# Substitutions in an antibody Fv directed at a short-chain dehydrogenase

The target was a short-chain dehydrogenase from Hypocreales, possibly a single domain of it.

Target sequence: MPGISPIVLILGAGPKVGLPTAKAFASRGYKVAVAARSLNEADSTDSQLNIKSDFANPDDVVNAFVKVKRELGIPSVVIYNGMS

Starting Fv sequence: VH: EVQLVESGGGLVQPGGSLRLSCAASGFTFDIYESHWVRQAPGKGLEWVASITTYPILPSYADSVKGRFTISADTSKNTAYLQMNSLRAEDTAVYYCARTEYDSDGKPLGGLQYWGQGTLVTVSS VL: DIQMTQSPSSLSASVGDRVTITCRASQSIGSDLAWYQQKPGKAPKLLIYSASSLQSGVPSRFSGSRSGTDFTLTISSLQPEDFATYYCQQYELFPYTFGQGTKVEIK

In silico complex, binder last:
Amino acid sequence: MPGISPIVLILGAGPKVGLPTAKAFASRGYKVAVAARSLNEADSTDSQLNIKSDFANPDDVVNAFVKVKRELGIPSVVIYNGMS
Amino acid sequence: EVQLVESGGGLVQPGGSLRLSCAASGFTFDIYESHWVRQAPGKGLEWVASITTYPILPSYADSVKGRFTISADTSKNTAYLQMNSLRAEDTAVYYCARTEYDSDGKPLGGLQYWGQGTLVTVSS
Amino acid sequence: DIQMTQSPSSLSASVGDRVTITCRASQSIGSDLAWYQQKPGKAPKLLIYSASSLQSGVPSRFSGSRSGTDFTLTISSLQPEDFATYYCQQYELFPYTFGQGTKVEIK
Repeated sequence: MPGISPIVLILGAGPKVGLPTAKAFASRGYKVAVAARSLNEADSTDSQLNIKSDFANPDDVVNAFVKVKRELGIPSVVIYNGMS
Repeated sequence: EVQLVESGGGLVQPGGSLRLSCAASGFTFDIYESHWVRQAPGKGLEWVASITTYPILPSYADSVKGRFTISADTSKNTAYLQMNSLRAEDTAVYYCARTEYDSDGKPLGGLQYWGQGTLVTVSS
Repeated sequence: DIQMTQSPSSLSASVGDRVTITCRASQSIGSDLAWYQQKPGKAPKLLIYSASSLQSGVPSRFSGSRSGTDFTLTISSLQPEDFATYYCQQYELFPYTFGQGTKVEIK
């Protein structure tokens, strides 16, 4: 309904898959949010929002989406990298 | 004109069930958060449950987890609270409320719209 | 869970008084704090969102401020219609939580 927003939310952001995926989307002009257990939220930049999340907790899932909406807007792409 | 109207409250015995509805009208945007907030007689406000849209995700207060289920039918602009295994401490006025979103799809924050409340009494 | 501690529990004031109500969060919530007014038998009404943003239709005598995890609602000149109970609420993280309320009564 709003116009296409170039926002991607990446659930699970490890150095092998999640973070390279974040970089690839950023290079294509997306605003990027990443959510994972080991992120430092203070390391967020203008090009990448970091959300500390433990997806064993269902509230952390809903809180990640709400934070993305609050800070960036509705994501048009959501990537679920599998989390342990 | 924006309205939220609760229905489905009443008197029920402990262990019983009720289904509350929150019918919304005057909203033109299907991205929102619906909330249920209750207030026991003479007491303060207690958040009970919320459901987002895009995606549809619920969250619950610990006091109701496993007993209450929130859902939304976005095509009917209606949210529901299914309350099972009711207890005396669930007696309250139940308000539905909504968080407004701006034209960029971002929530304004807080609960902008409230219904009138519906009374649920759980008593033997 | 984030606890919201509101003070005072009640206060007595006269029309024209400046009234302040405080709310403290048990951890950082940024500015994700709302203030509500509730009159007996009525639903709560949003006054302030984002700690300091005035909701549409709310008189300018109401204001909110933040210092760290301490939040303040101020009524600059109390009016007869302002005698009510006031609640703060955090919406930074689910589960959302309310303060216990502050009743503002006629002196």

All structures and binding effects here are computed estimates that await experimental confirmation.

## H:T53A/H:D104Q/L:Y96F

With H:T53A/H:D104Q/L:Y96F adopted, the Fv was predicted to bind far more loosely. (H: and L: mark heavy- and light-chain residues, numbered sequentially; unprefixed residues are the target's.) H:T53 in CDR-H2 had made a backbone hydrogen bond to K69, while H:D104 and L:Y96 only grazed G73 and R70. The variant could not be placed reliably, and no single substitution could be blamed.

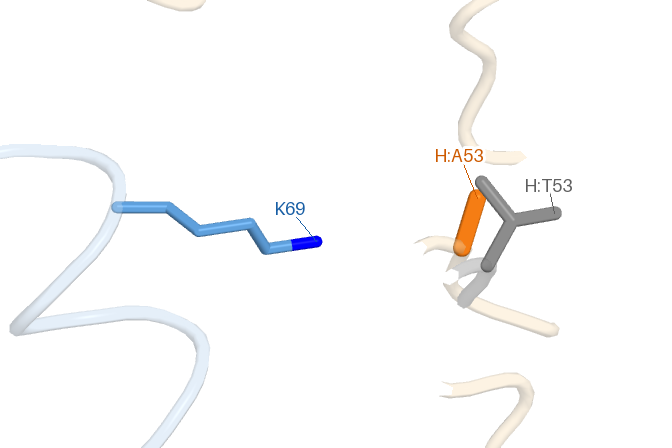
H:T53A is shown near K69, with the old side chain gray, the new one orange and target residues blue. Throughout, dashed lines are the polar contacts of just the one model drawn; some don't hold up in repeat predictions, and the text doesn't count them.

## L:L93V

Introducing L:L93V sharply lowered the predicted affinity. The CDR-L3 leucine had rested against N63, and the variant had no dependable pose. Valine, shorter and branched nearer the backbone, may have fitted this polar site poorly.

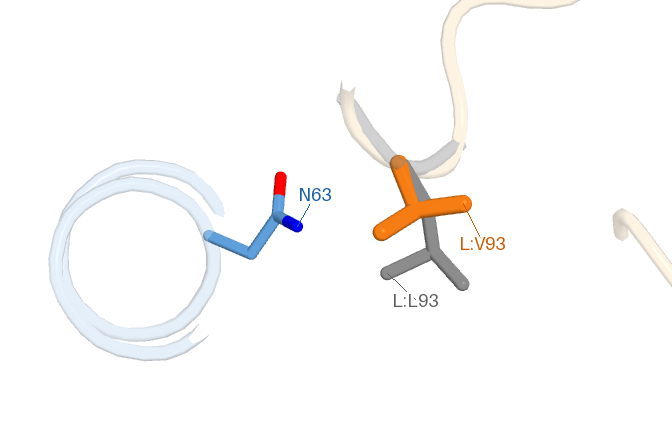
L:L93V is overlaid on the earlier pose beside N63.

## H:T52I/L:G30Y/L:D32E

Applied to the starting design, H:T52I/L:G30Y/L:D32E favored binding in the model, and the variant became the running best. H:T52 had only brushed V62, V66 and K69, whereas isoleucine packed against both valines, a plausible match for this hydrophobic helix face. In CDR-L1, L:Y30 gained a faint contact with E41, and L:E32 kept the aspartate's packing and salt bridge with R70. The individual contributions were not separated.

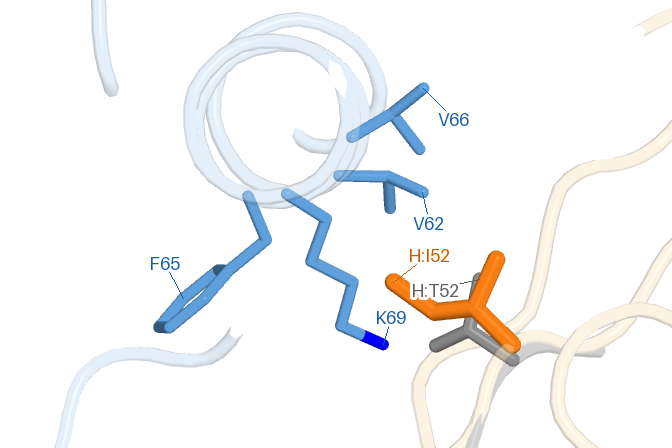
H:T52I is shown with V62, F65, V66 and K69.

## H:Y32D/H:K106N/H:L108F

Under H:Y32D/H:K106N/H:L108F, the modelled interface became much weaker. H:K106 in CDR-H3 had lain against L72, but the shorter asparagine merely skimmed K69. Neither H:32 nor H:108 contacted the target steadily before or after, so the cause could have been lost reach or altered loop support.

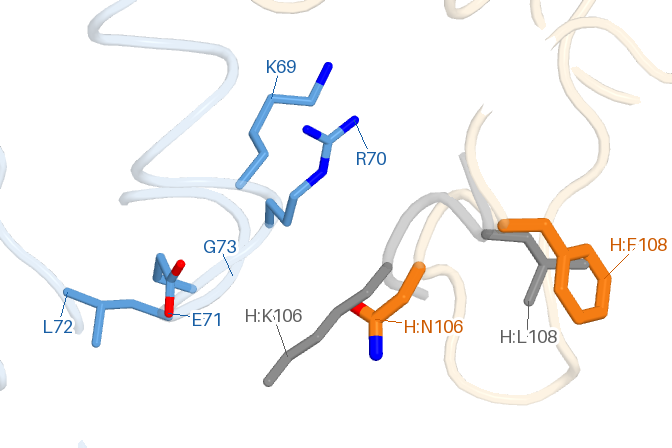
H:K106N and H:L108F are shown with K69, R70, E71, L72 and G73.

## L:L93R

With L:L93R made, the Fv was expected to bind better, and the substitution was carried forward. Arginine gave up the leucine's contact with N63 and lay near K67, a like charge, which hardly explained the gain. Its neighbors changed too: L:E92 moved its salt bridge from R70 to K67, and L:Y91 packed against R70, although L:E32 approached the like-charged E71. The benefit may have come from this rearrangement.

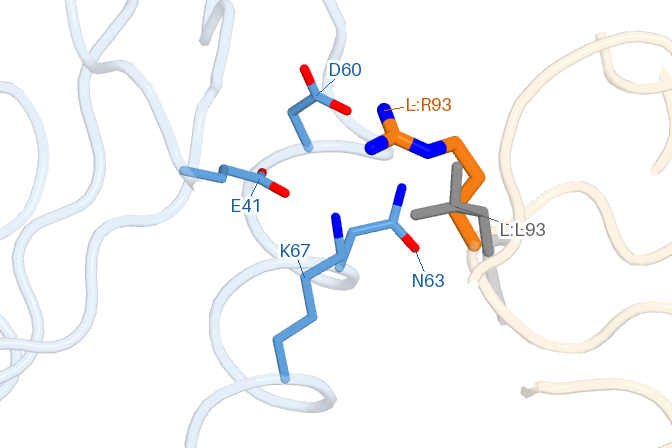
L:L93R is shown with E41, D60, N63 and K67.

## H:K106R

H:K106R left predicted binding essentially where it was and was not retained. Arginine preserved the packing with L72 but approached the positive K31, while L:R93 no longer lay close to K67. Either long basic side chain appeared to serve here.

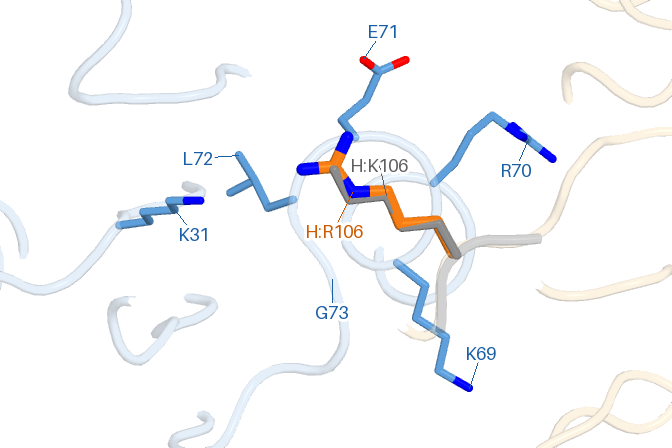
H:K106R is shown with K31 and residues K69 to G73.

## H:L57F

Once H:L57F was adopted, computed binding became far looser. Phenylalanine kept this CDR-H2 leucine's contacts with V62 and F65 and added V61, but L:F94 lost its packing with D59. The larger ring may have disturbed the fit of the neighboring loop.

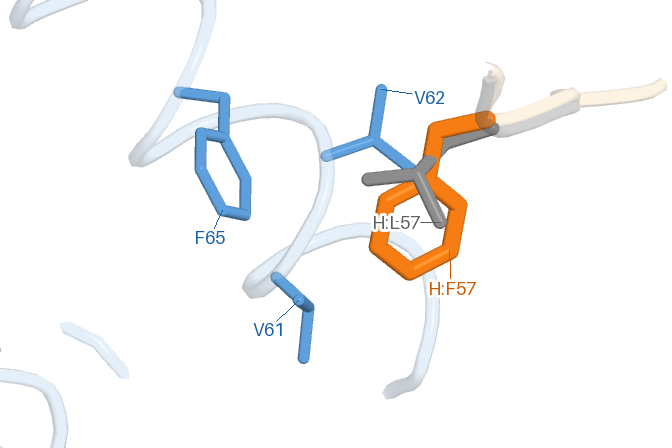
H:L57F is shown with V61, V62 and F65.

## H:I52N/L:E92T/L:F94W

Introducing H:I52N/L:E92T/L:F94W greatly reduced the expected affinity, leaving no trustworthy pose. The substitutions put a polar amide where H:I52 had met V62 and V66, removed the charge that paired with K67, and enlarged a ring seated against D59, V62 and N63. Any of them could have contributed.

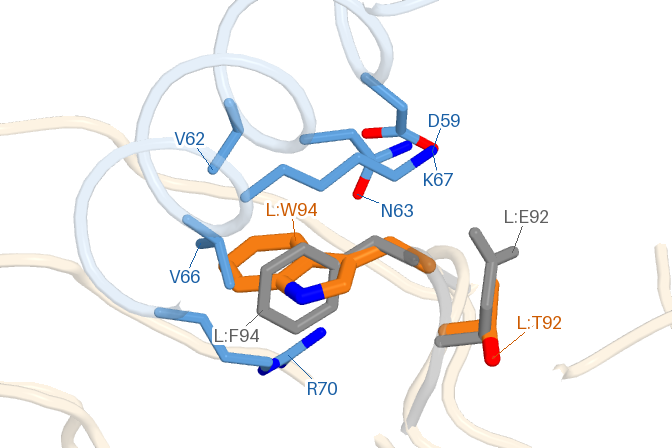
L:F94W and L:E92T are overlaid on the earlier pose with D59, V62, N63, V66, K67 and R70.

## H:S59R

Applied to the running best, H:S59R was predicted to disfavor binding strongly. The CDR-H2 serine had hydrogen-bonded to D59. Arginine could in principle have formed a salt bridge there, but the complex could not be modelled with confidence, suggesting too little room for a long side chain.

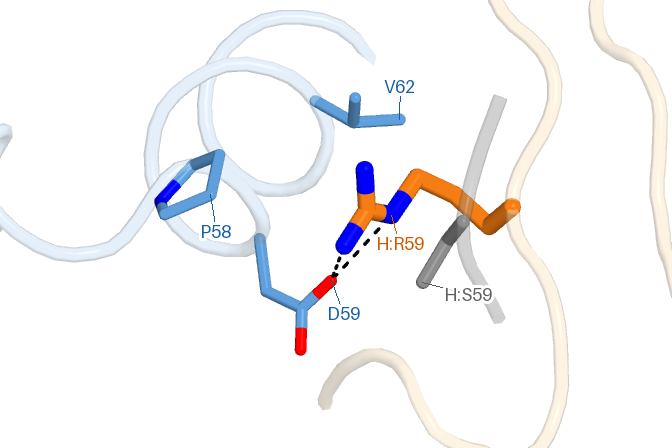
H:S59R is shown with P58, D59 and V62.

## L:R93W

Under L:R93W, the predicted interface became weaker. Tryptophan packed against E41 and N63, but L:E92 regained its salt bridge to R70 and L:Y91 lost its packing there. This partial reversal supported the idea that the neighbors' arrangement mattered more than packing by L:93 itself.

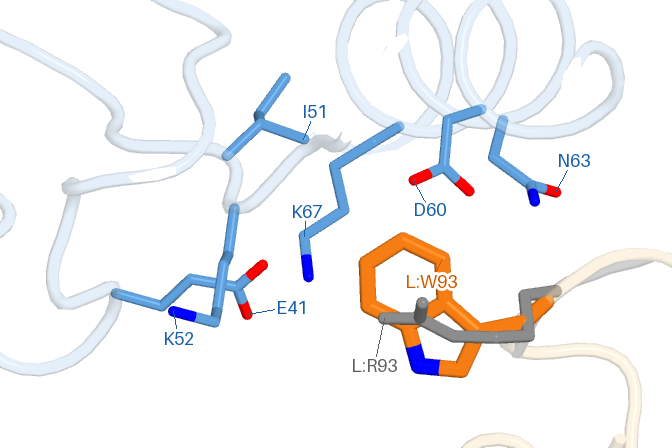
L:R93W is shown with E41, I51, K52, D60, N63 and K67.

## L:R93N

With L:R93N made, the Fv was expected to bind about equally well, and arginine was kept. Asparagine lay against N63 and hydrogen-bonded to both N63 and K67, without the like-charge pairing. A positive charge therefore seemed dispensable at this polar site.

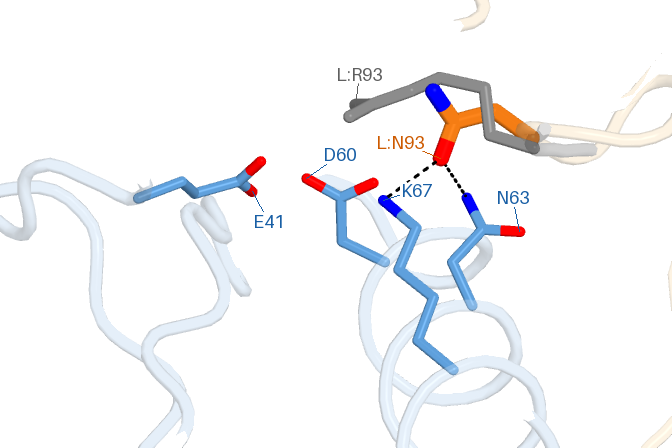
L:R93N is shown with E41, D60, N63 and K67.

## H:P107L

H:P107L pushed predicted binding upward and joined the running best. Leucine kept the CDR-H3 proline's packing with K69 and R70 and added a backbone-to-backbone hydrogen bond with K69. Proline lacks an amide hydrogen and restricts the backbone, so replacing it plausibly allowed this bond. Elsewhere, H:Y101 packed against K69, H:Y54 hydrogen-bonded to the P75 backbone and H:I52 shifted from V66 to F65, while H:T53 lost its bond to K69.

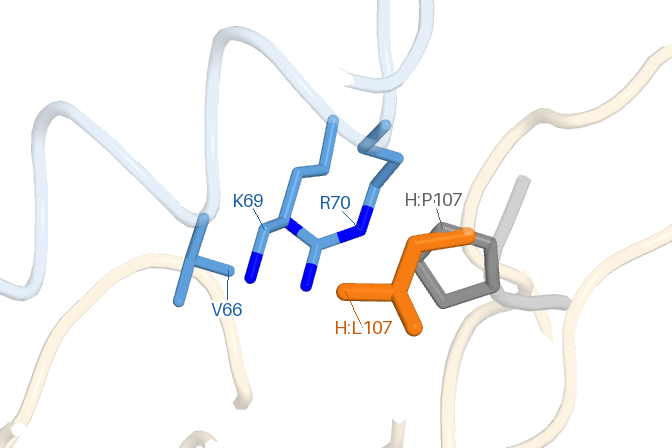
H:P107L is shown with V66, K69 and R70.

## H:I52F/H:G105K/L:F94Y

With H:I52F/H:G105K/L:F94Y adopted, the Fv was predicted to bind more loosely. H:F52 added V66 to its contacts with V62 and F65, and H:K105 stayed as peripheral as the glycine. L:Y94 kept the backbone hydrogen bond to N63 but traded packing with D59 and N63 for V66, while L:R93 settled against N63. Crowding of the enlarged side chains around V66 was one possible cause.

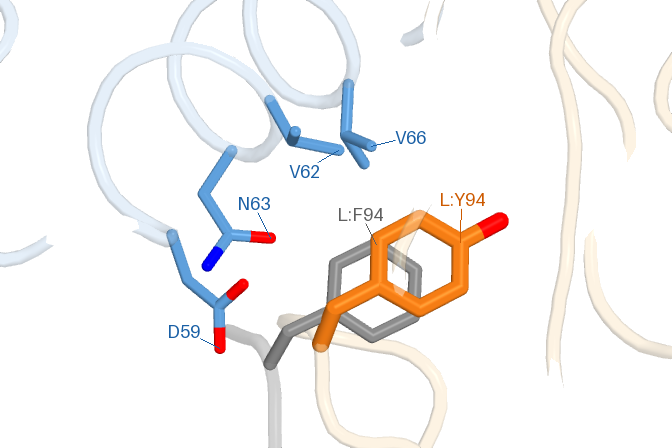
L:F94Y is shown with D59, V62, N63 and V66.

## H:P55V/H:G105P/L:R93S

Introducing H:P55V/H:G105P/L:R93S cut the computed affinity steeply, and no reliable pose emerged. H:P55 in CDR-H2 had rested on F65, H:G105 had lightly touched K69, G73 and I74, and L:R93 had lain near K67. Removing one proline and adding another could have reshaped both heavy-chain loops, though the effects were not separable.

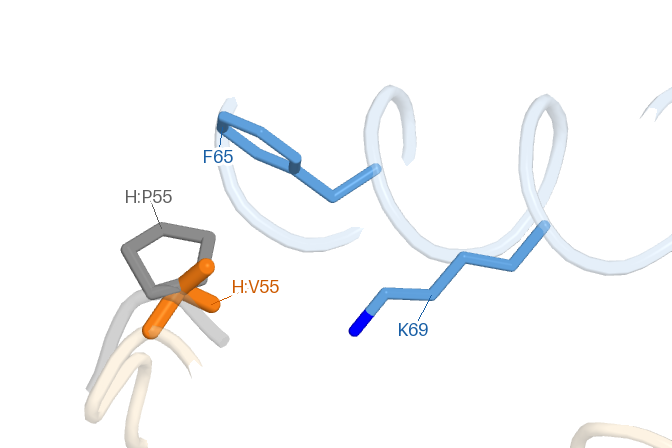
H:P55V is overlaid on the earlier pose with F65 and K69.

## H:P55L/H:K106R/L:Y91E

Applied to the running best, H:P55L/H:K106R/L:Y91E heavily disfavored predicted binding and left the pose uncertain. H:K106 had by then been packing against E71 and L72 and hydrogen-bonding to the E71 backbone. Since arginine had been tolerated there in an earlier background, the loss of the H:P55 ring at F65 or the L:Y91 ring at R70 seemed likelier causes.

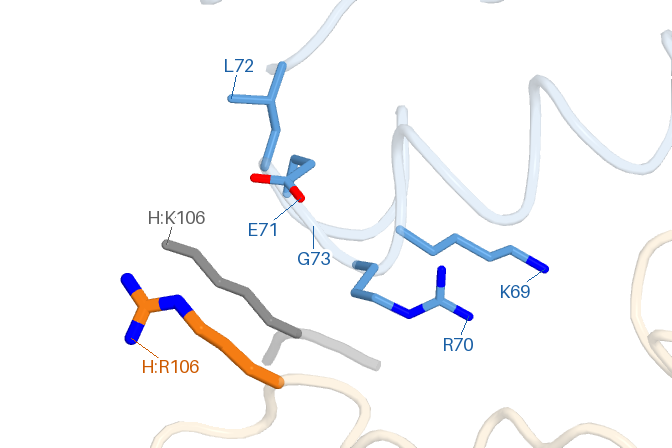
H:K106R is overlaid on the earlier pose with residues K69 to G73.

## H:Y54G/H:L57W/H:L108D

Under H:Y54G/H:L57W/H:L108D, the interface was predicted to be far weaker, with no credible placement. Glycine removed a tyrosine that had packed against I74 and bonded to the P75 backbone. Tryptophan added bulk beside V62 and F65, where phenylalanine had already fared badly, and aspartate replaced a leucine at the fringe of R70. None was tested alone.

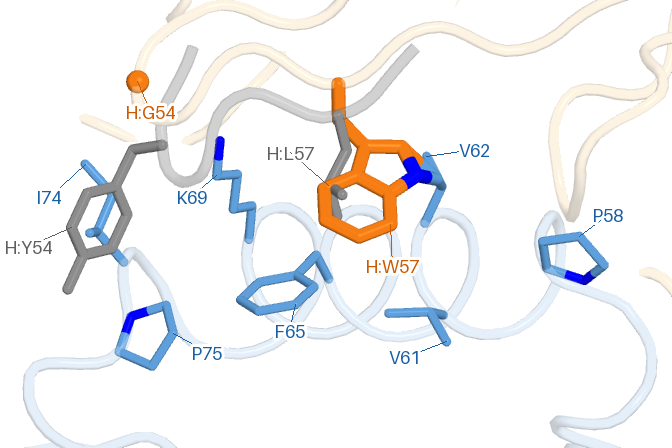
H:L57W and H:Y54G are shown with P58, V61, V62, F65, K69, I74 and P75.

## L:F94W

With L:F94W made alone, the Fv was expected to bind far worse. Tryptophan kept V62 and the backbone hydrogen bond to N63 but, like tyrosine, exchanged packing with D59 and N63 for V66. H:Y101 also lost its packing with K69. The site appeared sized for phenylalanine, which may partly explain both earlier losses involving L:94.

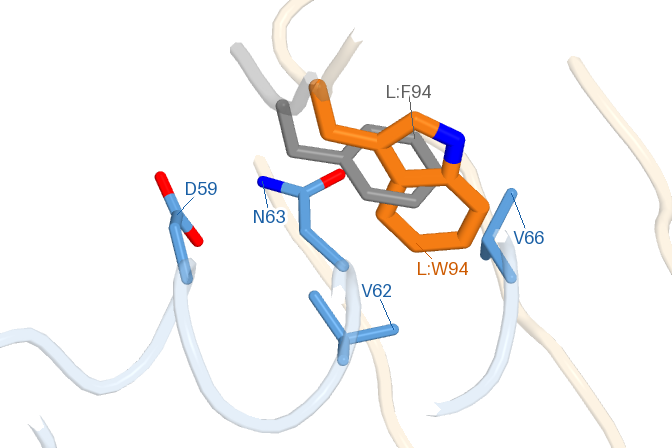
L:F94W is shown with D59, V62, N63 and V66.

## H:P55W

H:P55W drove predicted binding sharply downward and yielded no convincing pose. Tryptophan might have stacked with F65, but every variant lacking this proline fared badly, suggesting that its compact ring or its hold on the loop shape mattered.

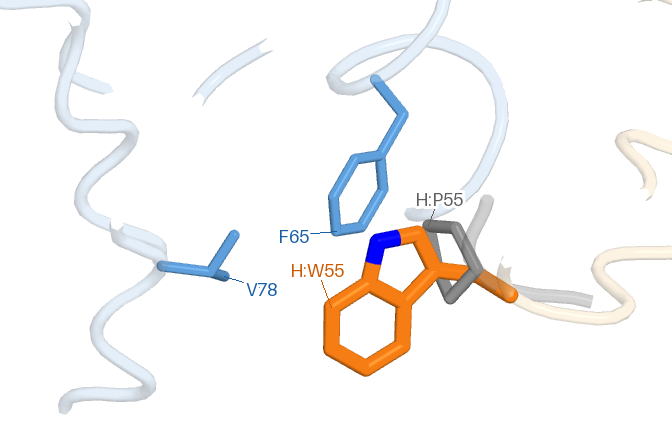
H:P55W is overlaid on the earlier pose with F65 and V78.

## The final design and the target's preferences

The best design overall carried H:T52I/H:P107L/L:G30Y/L:D32E/L:L93R. It was predicted to bind far better than the starting Fv, with a confidently modelled interface.

Final Fv sequence: VH: EVQLVESGGGLVQPGGSLRLSCAASGFTFDIYESHWVRQAPGKGLEWVASIITYPILPSYADSVKGRFTISADTSKNTAYLQMNSLRAEDTAVYYCARTEYDSDGKLLGGLQYWGQGTLVTVSS VL: DIQMTQSPSSLSASVGDRVTITCRASQSIYSELAWYQQKPGKAPKLLIYSASSLQSGVPSRFSGSRSGTDFTLTISSLQPEDFATYYCQQYERFPYTFGQGTKVEIK

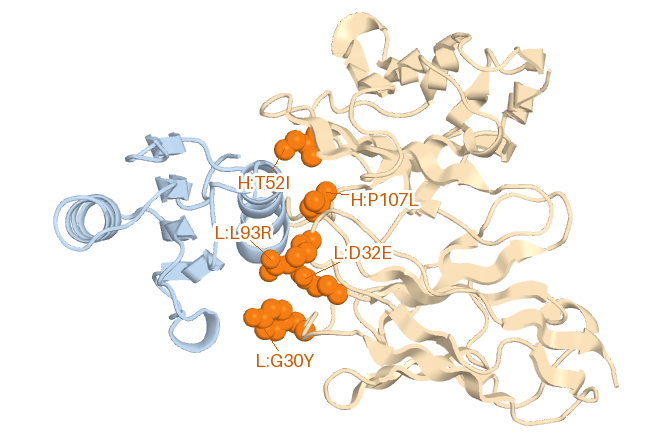
The final complex is shown with the target pale blue, the binder pale orange and the side chains that differ from the start as orange spheres.

The predictions favored closely fitted hydrophobic side chains on the helix face around V62 and F65: H:I52, H:P55, H:L57 and L:F94, with the small H:S59 hydrogen-bonding to D59. At the helix end and the following loop, they favored H:L107, with its backbone bond to K69, and a long basic residue at H:106 against L72. H:Y54, H:Y101 and H:I31 covered I74, although their individual value was not isolated.

On the polar side, the favored design paired L:E32 with R70 and L:E92 with K67, set L:Y91 against R70 and hydrogen-bonded L:Y30 to E41. Arginine or asparagine suited L:93 better than the hydrophobic residues tried. Above all, the predictions argued against added bulk at H:55, H:57, H:59 and L:94, even where a larger side chain offered a new contact or a complementary charge.